The binder in this tutorial covers a patch of helices, loops and a short strand on a response regulator from Halobacteria, a surface that mixes charged and hydrophobic side chains. The binder is a nanobody, numbered sequentially along its chain rather than by an antibody scheme. Every structure and outcome here is computed, and nothing has been measured.

Target: MTAPETDETILVADDDEEIREVIRFKLQSEASVVTAADGHECWEYLQSHREDPPSVLVLDVMMPRMNGRQVLERVRDDEAFDAMAVVVLTSIGRSDQVVEALETGATDYMNKPFSPDELLARIRRARG

Starting nanobody: QVQLVESGGGSVQAGGSLRLSCAASGQPSRLAGMGWFRQAPGKEREGVAALITVLDITYYADSVKGRFTVSLDNAKNTVYLQMNSLKPEDTALYYCAAARYFRRGRFEPERYKYWGQGTQVTVSA

Backbone model:
């Protein structure tokens, strides 16, 4: 069974600790924020919470080890996460990566560096 | 609870133009994938045009390229299909479809979660 409708979790996967903390600080008043430092941690969290997945995944597609593109593909191949929105983070000048992410199933995107206020607005639109 | 309502269908002579509208309601979130499909009597539903709303990226079936244009009005949550140089073979029931996210296979009906009731387009010779 799913968690109560008002109990939302946002998962933030980014290998940059400063970015994870900026996002956590901005979002903590609206949701439970869980962070992952790489794609492996991100995927393990998702697999252990299939019955209560995050409402939004903020996913850095530029992570160097298990990159965010691979995470996105796995997420969209798994029905447990069909309702989960995915907002990808990418670098300016990587328009081919943005298009690829959107074609793979990202809900929206945001370039780094980003305004925390703008990211929150995108998360709200993606979450509904 | 997402609802899609098509409008703008009708009858025209070959060479004419029509503009279809698809108004989305009943949801607060953006629908990242939108598409237009059509079905002629006795035929399978086929994709005509598709749109990734975030970057206004558009795709068209070969049979309509250069004649049809899809566009989005974000303020009205409305997707349009401008159909120019219409041919009798464009006669069909046209459906708007939407998904919360877009995937490859954008002309496959099973990838879309929400559907309108359809609007008829009839093109006479």

Each step mutates the template, meaning the best design so far, and is compared with it. Mutations always refer to the nanobody.

## Step 1: Leu55

In CDR2, Leu55 rests against the target's Leu102 and Tyr109. What does the aromatic ring of L55F do there?

Predicted affinity decreases, and the variant has no reliable placement on the target. The ring may be too bulky or rigid for this spot.

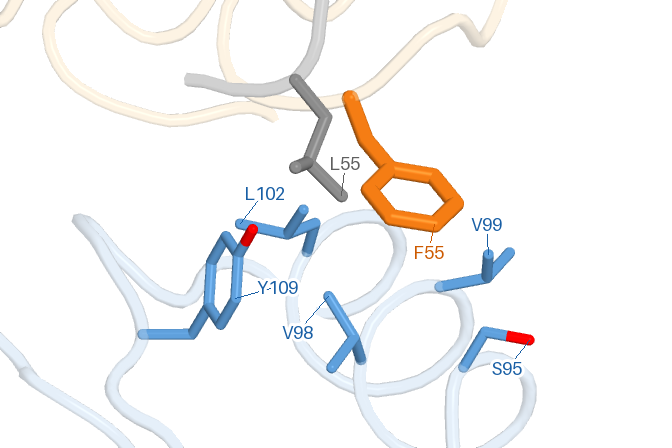
L55F near the target's Leu102 and Tyr109, with the old side chain gray, the new one orange and target residues blue. Dashes in these pictures mark polar contacts in a single prediction; the discussion ignores those that don't recur across predictions.

## Step 2: Arg30 and Tyr101

Arg30 in CDR1 lies near the target's like-charged Arg125, while Tyr101 in CDR3 touches its Arg76 and Gly105 and hydrogen-bonds to Asp82. How do R30W and Y101E fare together?

The predicted effect is strongly negative, and the binding mode becomes uncertain. Glutamate may be repelled by Asp82, though the tryptophan could also be responsible.

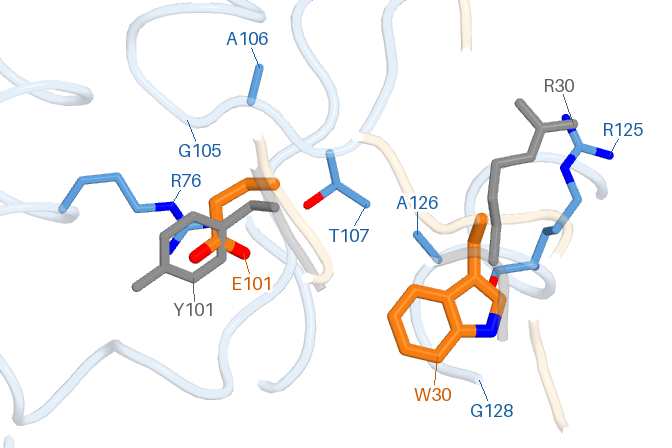
Y101E and R30W with the target's Arg76, Gly105 and Arg125.

## Step 3: Arg30 and Phe102

Arg30 still faces the target's Arg125, and Phe102 in CDR3 shares a backbone hydrogen bond with its Gly105. What follows from R30I with F102E?

The pair comes out ahead in the prediction and becomes the template. Ile30 grazes the target from Arg125 to Gly128, and Glu102 keeps the backbone bond, although the nanobody's Arg106 loses its salt bridge to Glu103. Relief of charge repulsion is plausible, but neither mutation is tested alone.

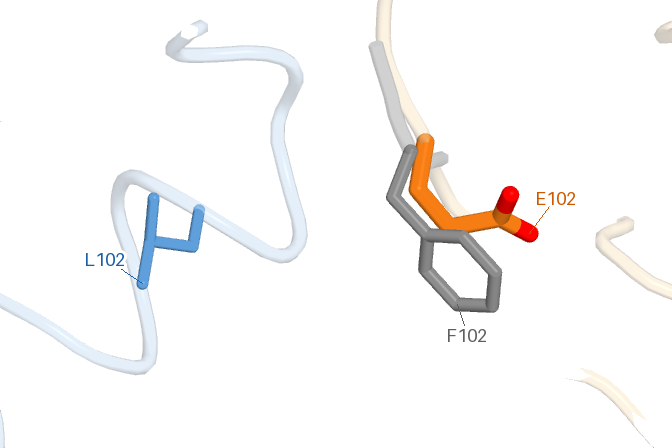
F102E beside the target's Leu102.

## Step 4: Ile52

Ile52 in CDR2 leans on the target's Leu102 and Glu103. Does the longer, unbranched side chain of I52M matter?

It is expected to hurt. Met52 keeps those partners and Leu55 reaches the target's Val99, but Val54, Ile57 and Tyr59 lose packing against Asp108, Val99 and Glu103, respectively. Methionine seems to unsettle its neighbors.

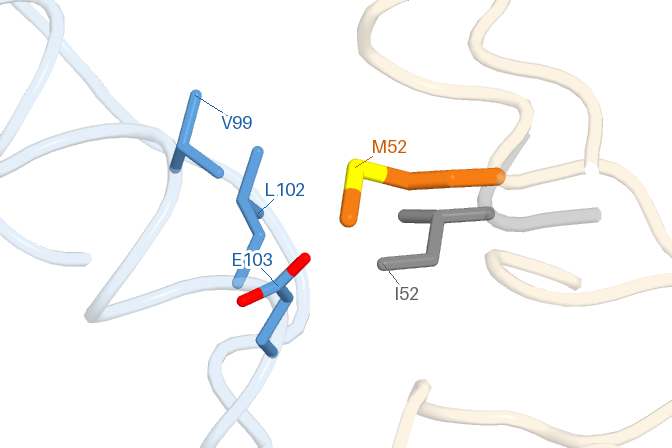
I52M among the target's Val99, Leu102 and Glu103.

## Step 5: Arg104

In this template, Arg104 of CDR3 only brushes the target's Glu103. What happens with R104L?

Predicted affinity decreases sharply, and no dependable complex emerges. So faint a contact does not explain this, though a positive charge may suit the acidic surroundings.

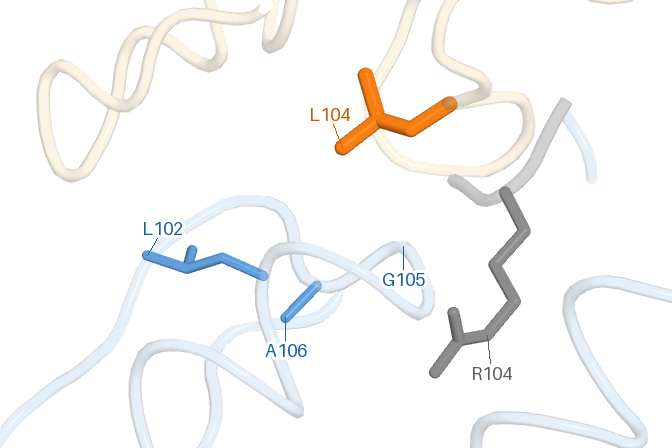
R104L, overlaid on the earlier design's pose, with the target's Leu102, Gly105 and Ala106.

## Step 6: Pro28

Pro28 in CDR1 has no lasting contact with the target. Does P28N make a difference?

The variant is inferior by the score. Asn28 reaches the target's Gly128, but Ser29 loses its hydrogen bond to the Arg125 backbone, and Tyr101 its packing against Asp82. Proline's rigidity may hold the loop in position.

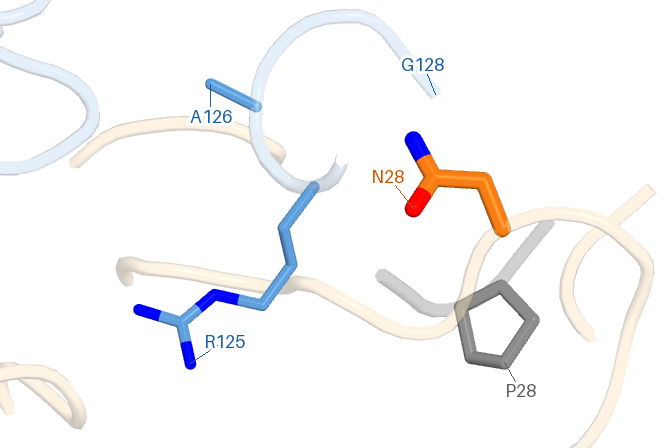
P28N near the target's Arg125, Ala126 and Gly128.

## Step 7: Ser29 and Arg104

Ser29 hydrogen-bonds to the backbone of the target's Arg125, and Arg104 grazes its Glu103. How does S29F combine with R104L?

The combination comes out behind in the prediction. Phe29, lacking a hydroxyl, merely skims Arg125. Leu104 packs against Glu103 and bonds to its backbone, and the nanobody's Arg111 pairs with Asp82, but Glu102 loses its bond to Gly105. Such rearrangements may explain why the loss is smaller than with R104L alone.

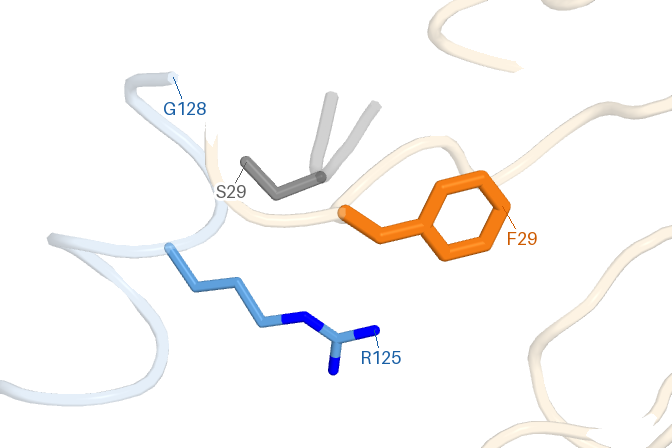
S29F beside the target's Arg125 and Gly128.

## Step 8: Arg103

Arg103 in CDR3 lies against the target's Arg76, hydrogen-bonds to its backbone and forms a salt bridge with Asp77. What comes of R103K, which keeps the charge?

Predicted affinity increases, and Lys103 is carried forward. It retains the hydrogen bond and salt bridge without packing against Arg76. Perhaps its smaller head group sits more comfortably beside that positive residue.

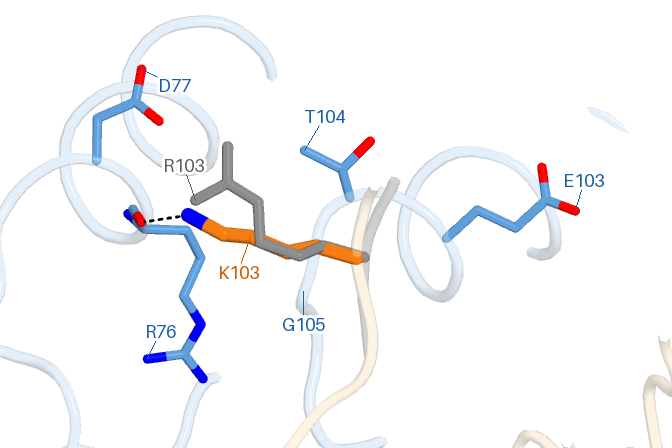
R103K with the target's Arg76 and Asp77.

## Step 9: Ser29 and Lys103

Ser29 touches and hydrogen-bonds to the target's Arg125, while Lys103 links to its Arg76 and Asp77. Where do S29L and K103R lead?

This design is far inferior by the score. Leu29 loses the hydrogen bond, and Arg103 switches its salt bridge to Asp82. The nanobody's Ala32, Val54 and Arg100 also lose packing, which suggests a broader shift.

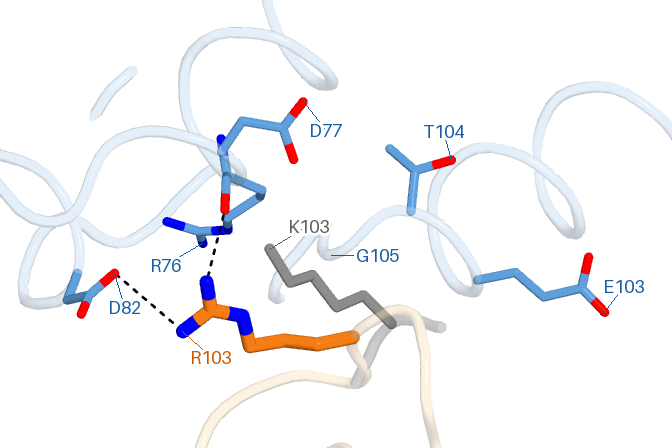
K103R among the target's Arg76, Asp77 and Asp82.

## Step 10: Tyr101 and Lys103

Tyr101 nestles among the target's Arg76, Asp82 and Gly105, hydrogen-bonding to Asp82, and Lys103 bridges to Asp77. What about Y101P with K103R?

They are expected to hurt badly, and the nanobody's position is unresolved. Proline removes the aromatic ring and hydroxyl and constrains the backbone, probably adding to the cost of restoring arginine.

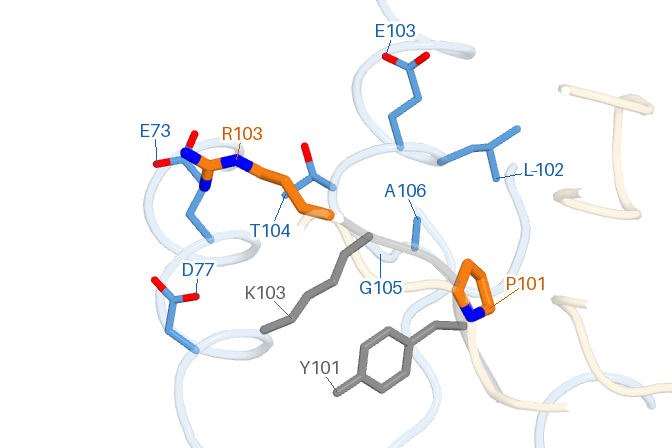
Y101P and K103R near the target's Asp77 and Gly105.

## Step 11: Arg100 and Arg104

Arg100 in CDR3 touches the target's Ala83 and hydrogen-bonds to its backbone, while Arg104 skims Glu103. How do R100S and R104F perform?

The pair falls far behind in the prediction, with no trustworthy docking. Removing both positive charges beside an acidic surface is a possible cause, but the mutations cannot be judged separately.

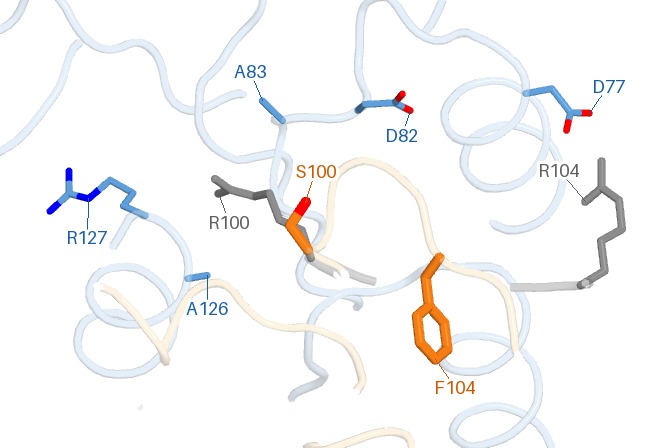
R100S and R104F, overlaid on the earlier design's pose, with the target's Asp77, Asp82 and Ala83.

## Step 12: Arg104

Arg104 still makes only glancing contact with the target's Glu103. How does R104L behave with Lys103 next door?

The predicted effect is again strongly negative, and the complex is poorly defined. Arginine appears to matter more than its contacts show.

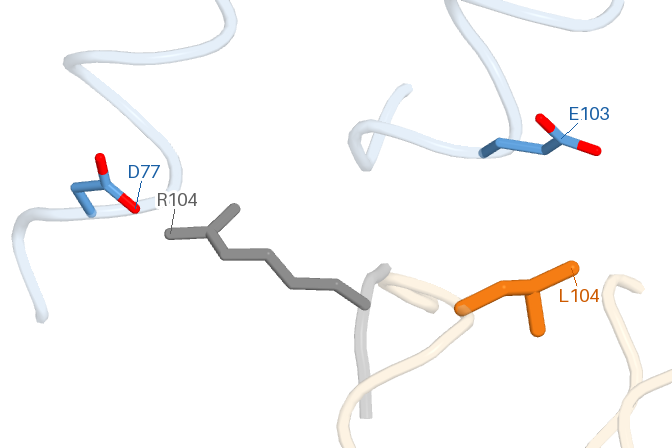
R104L with the target's Asp77 and Glu103.

## Step 13: Arg106

Arg106 in CDR3 just reaches the target's Glu103. What does R106K change?

Predicted affinity is about the same, so the template stays. Lys106 makes no lasting contact, while Arg104 gains packing, a backbone bond and a salt bridge with Glu103. These changes may offset each other.

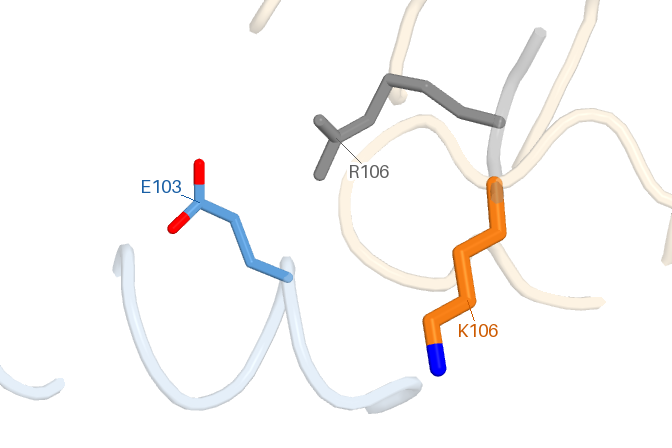
R106K near the target's Glu103.

## Step 14: Ser29 and Glu102

Ser29 bonds to the backbone of the target's Arg125, and Glu102 to that of Gly105. What results from S29K with E102D?

Predicted affinity decreases steeply. Both hydrogen bonds disappear: Lys29 simply lies against Arg125, and Asp102 only grazes the target from Leu102 to Gly105. Either loss could contribute, as could repulsion between lysine and arginine.

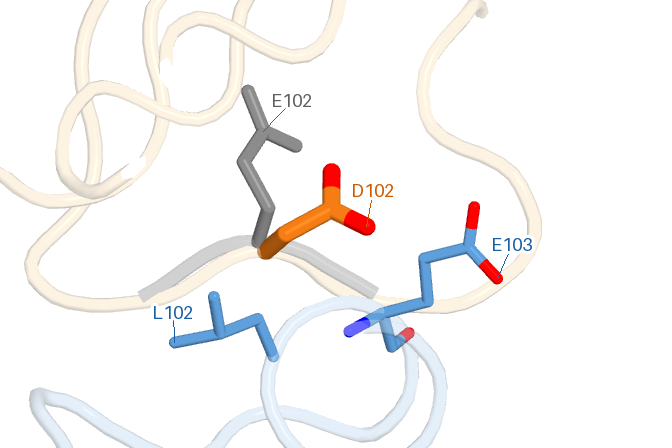
E102D beside the target's Leu102 and Glu103.

## Step 15: Asp56 and Arg106

Asp56 in CDR2 has no persistent target contact, and Arg106 brushes the target's Glu103. What is the effect of D56G with R106N?

The design is superior by the score and becomes the template. Neither new residue holds a contact, but Arg104 now packs against Glu103 and bonds to its backbone. R106K brought similar contacts without a gain, so these alone do not explain the result. Glycine's flexibility or the removal of an acid may contribute.

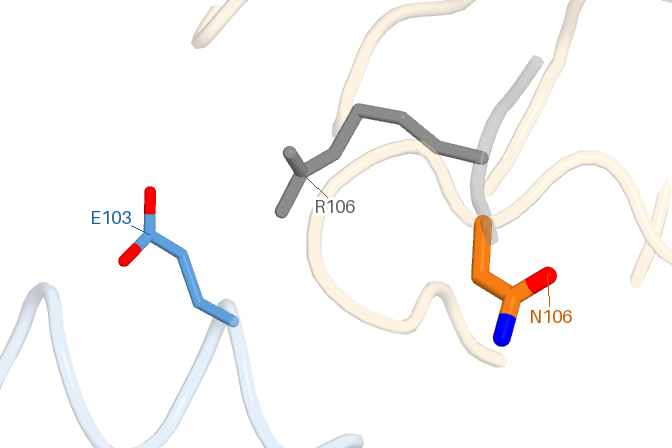
R106N near the target's Glu103.

## Step 16: Leu55 and Tyr59

Leu55 meets the target's Leu102 and Tyr109, while Tyr59 in CDR2 touches and hydrogen-bonds to its Glu103. How do L55F and Y59Q turn out?

The predicted effect is large and negative, leaving no convincing pose. L55F was already unfavorable alone, and glutamine may be too short to replace tyrosine.

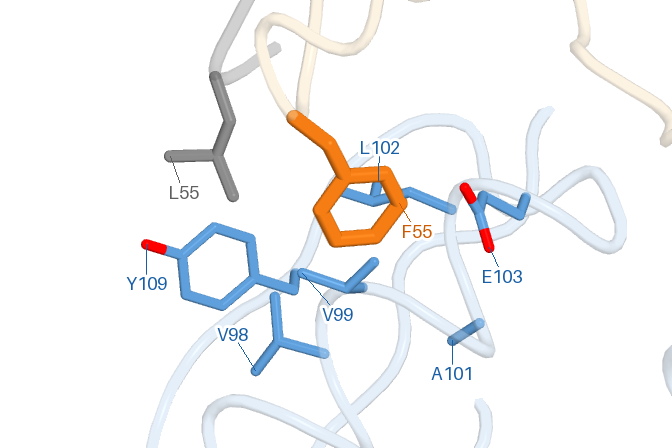
L55F, overlaid on the earlier design's pose, with the target's Val99, Leu102 and Tyr109.

## Step 17: Lys103 and Arg104

Lys103 engages the target's Arg76 and Asp77. Arg104, besides its packing and backbone bond, now forms salt bridges with the target's Glu100 and Glu103. What do K103R and R104L do together?

They come out far behind in the prediction. Arg103 keeps the links to Arg76 and Asp77, and Leu104 keeps the packing and backbone bond, but it cannot form salt bridges. That loss probably compounds the less favorable arginine at 103.

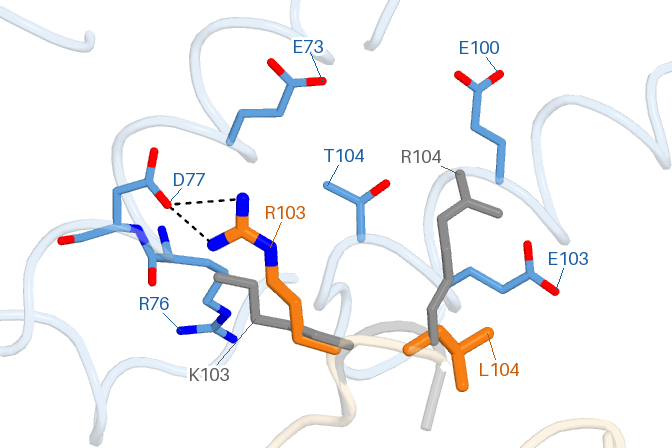
K103R and R104L with the target's Arg76, Asp77, Glu100 and Glu103.

## What this target wants

The best design comes from step 15 and carries R30I, D56G, F102E, R103K and R106N. It is far superior to the start by the score, with a confidently modelled interface.

Final nanobody: QVQLVESGGGSVQAGGSLRLSCAASGQPSILAGMGWFRQAPGKEREGVAALITVLGITYYADSVKGRFTVSLDNAKNTVYLQMNSLKPEDTALYYCAAARYEKRGNFEPERYKYWGQGTQVTVSA

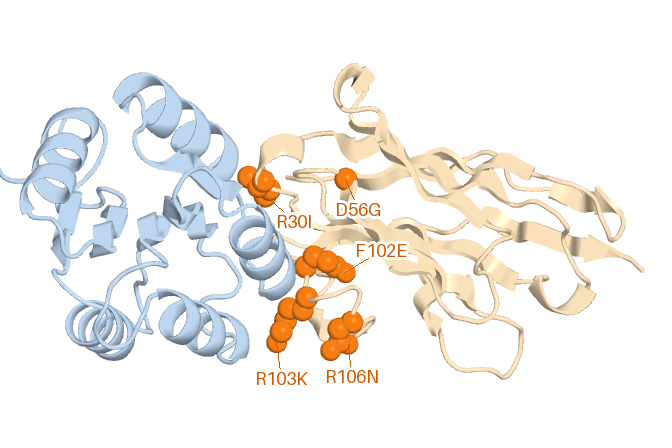
The final complex, with the target pale blue, the nanobody pale orange and side chains that differ from the start as orange spheres.

The predictions favor aliphatic side chains at nanobody positions 52, 54, 55 and 57, covering the target's Val99, Leu102 and Tyr109, with Tyr59 bonding to Glu103. In CDR3 they favor Lys103 facing the target's Asp77, Arg104 facing Glu100 and Glu103, and a backbone bond from position 102 to Gly105. Arg100 and Tyr101 hold the target's loop at Asp82 and Ala83, though neither is mutated alone.

In CDR1, the preferred pattern is Pro28, a small hydrogen-bonding Ser29 and an uncharged Ile30 near the target's Arg125, with the evidence for the latter two coming from paired mutations. The predictions argue against methionine at 52, phenylalanine at 55, bulky residues at 29 and, most consistently, trading Arg104 for a hydrophobic side chain.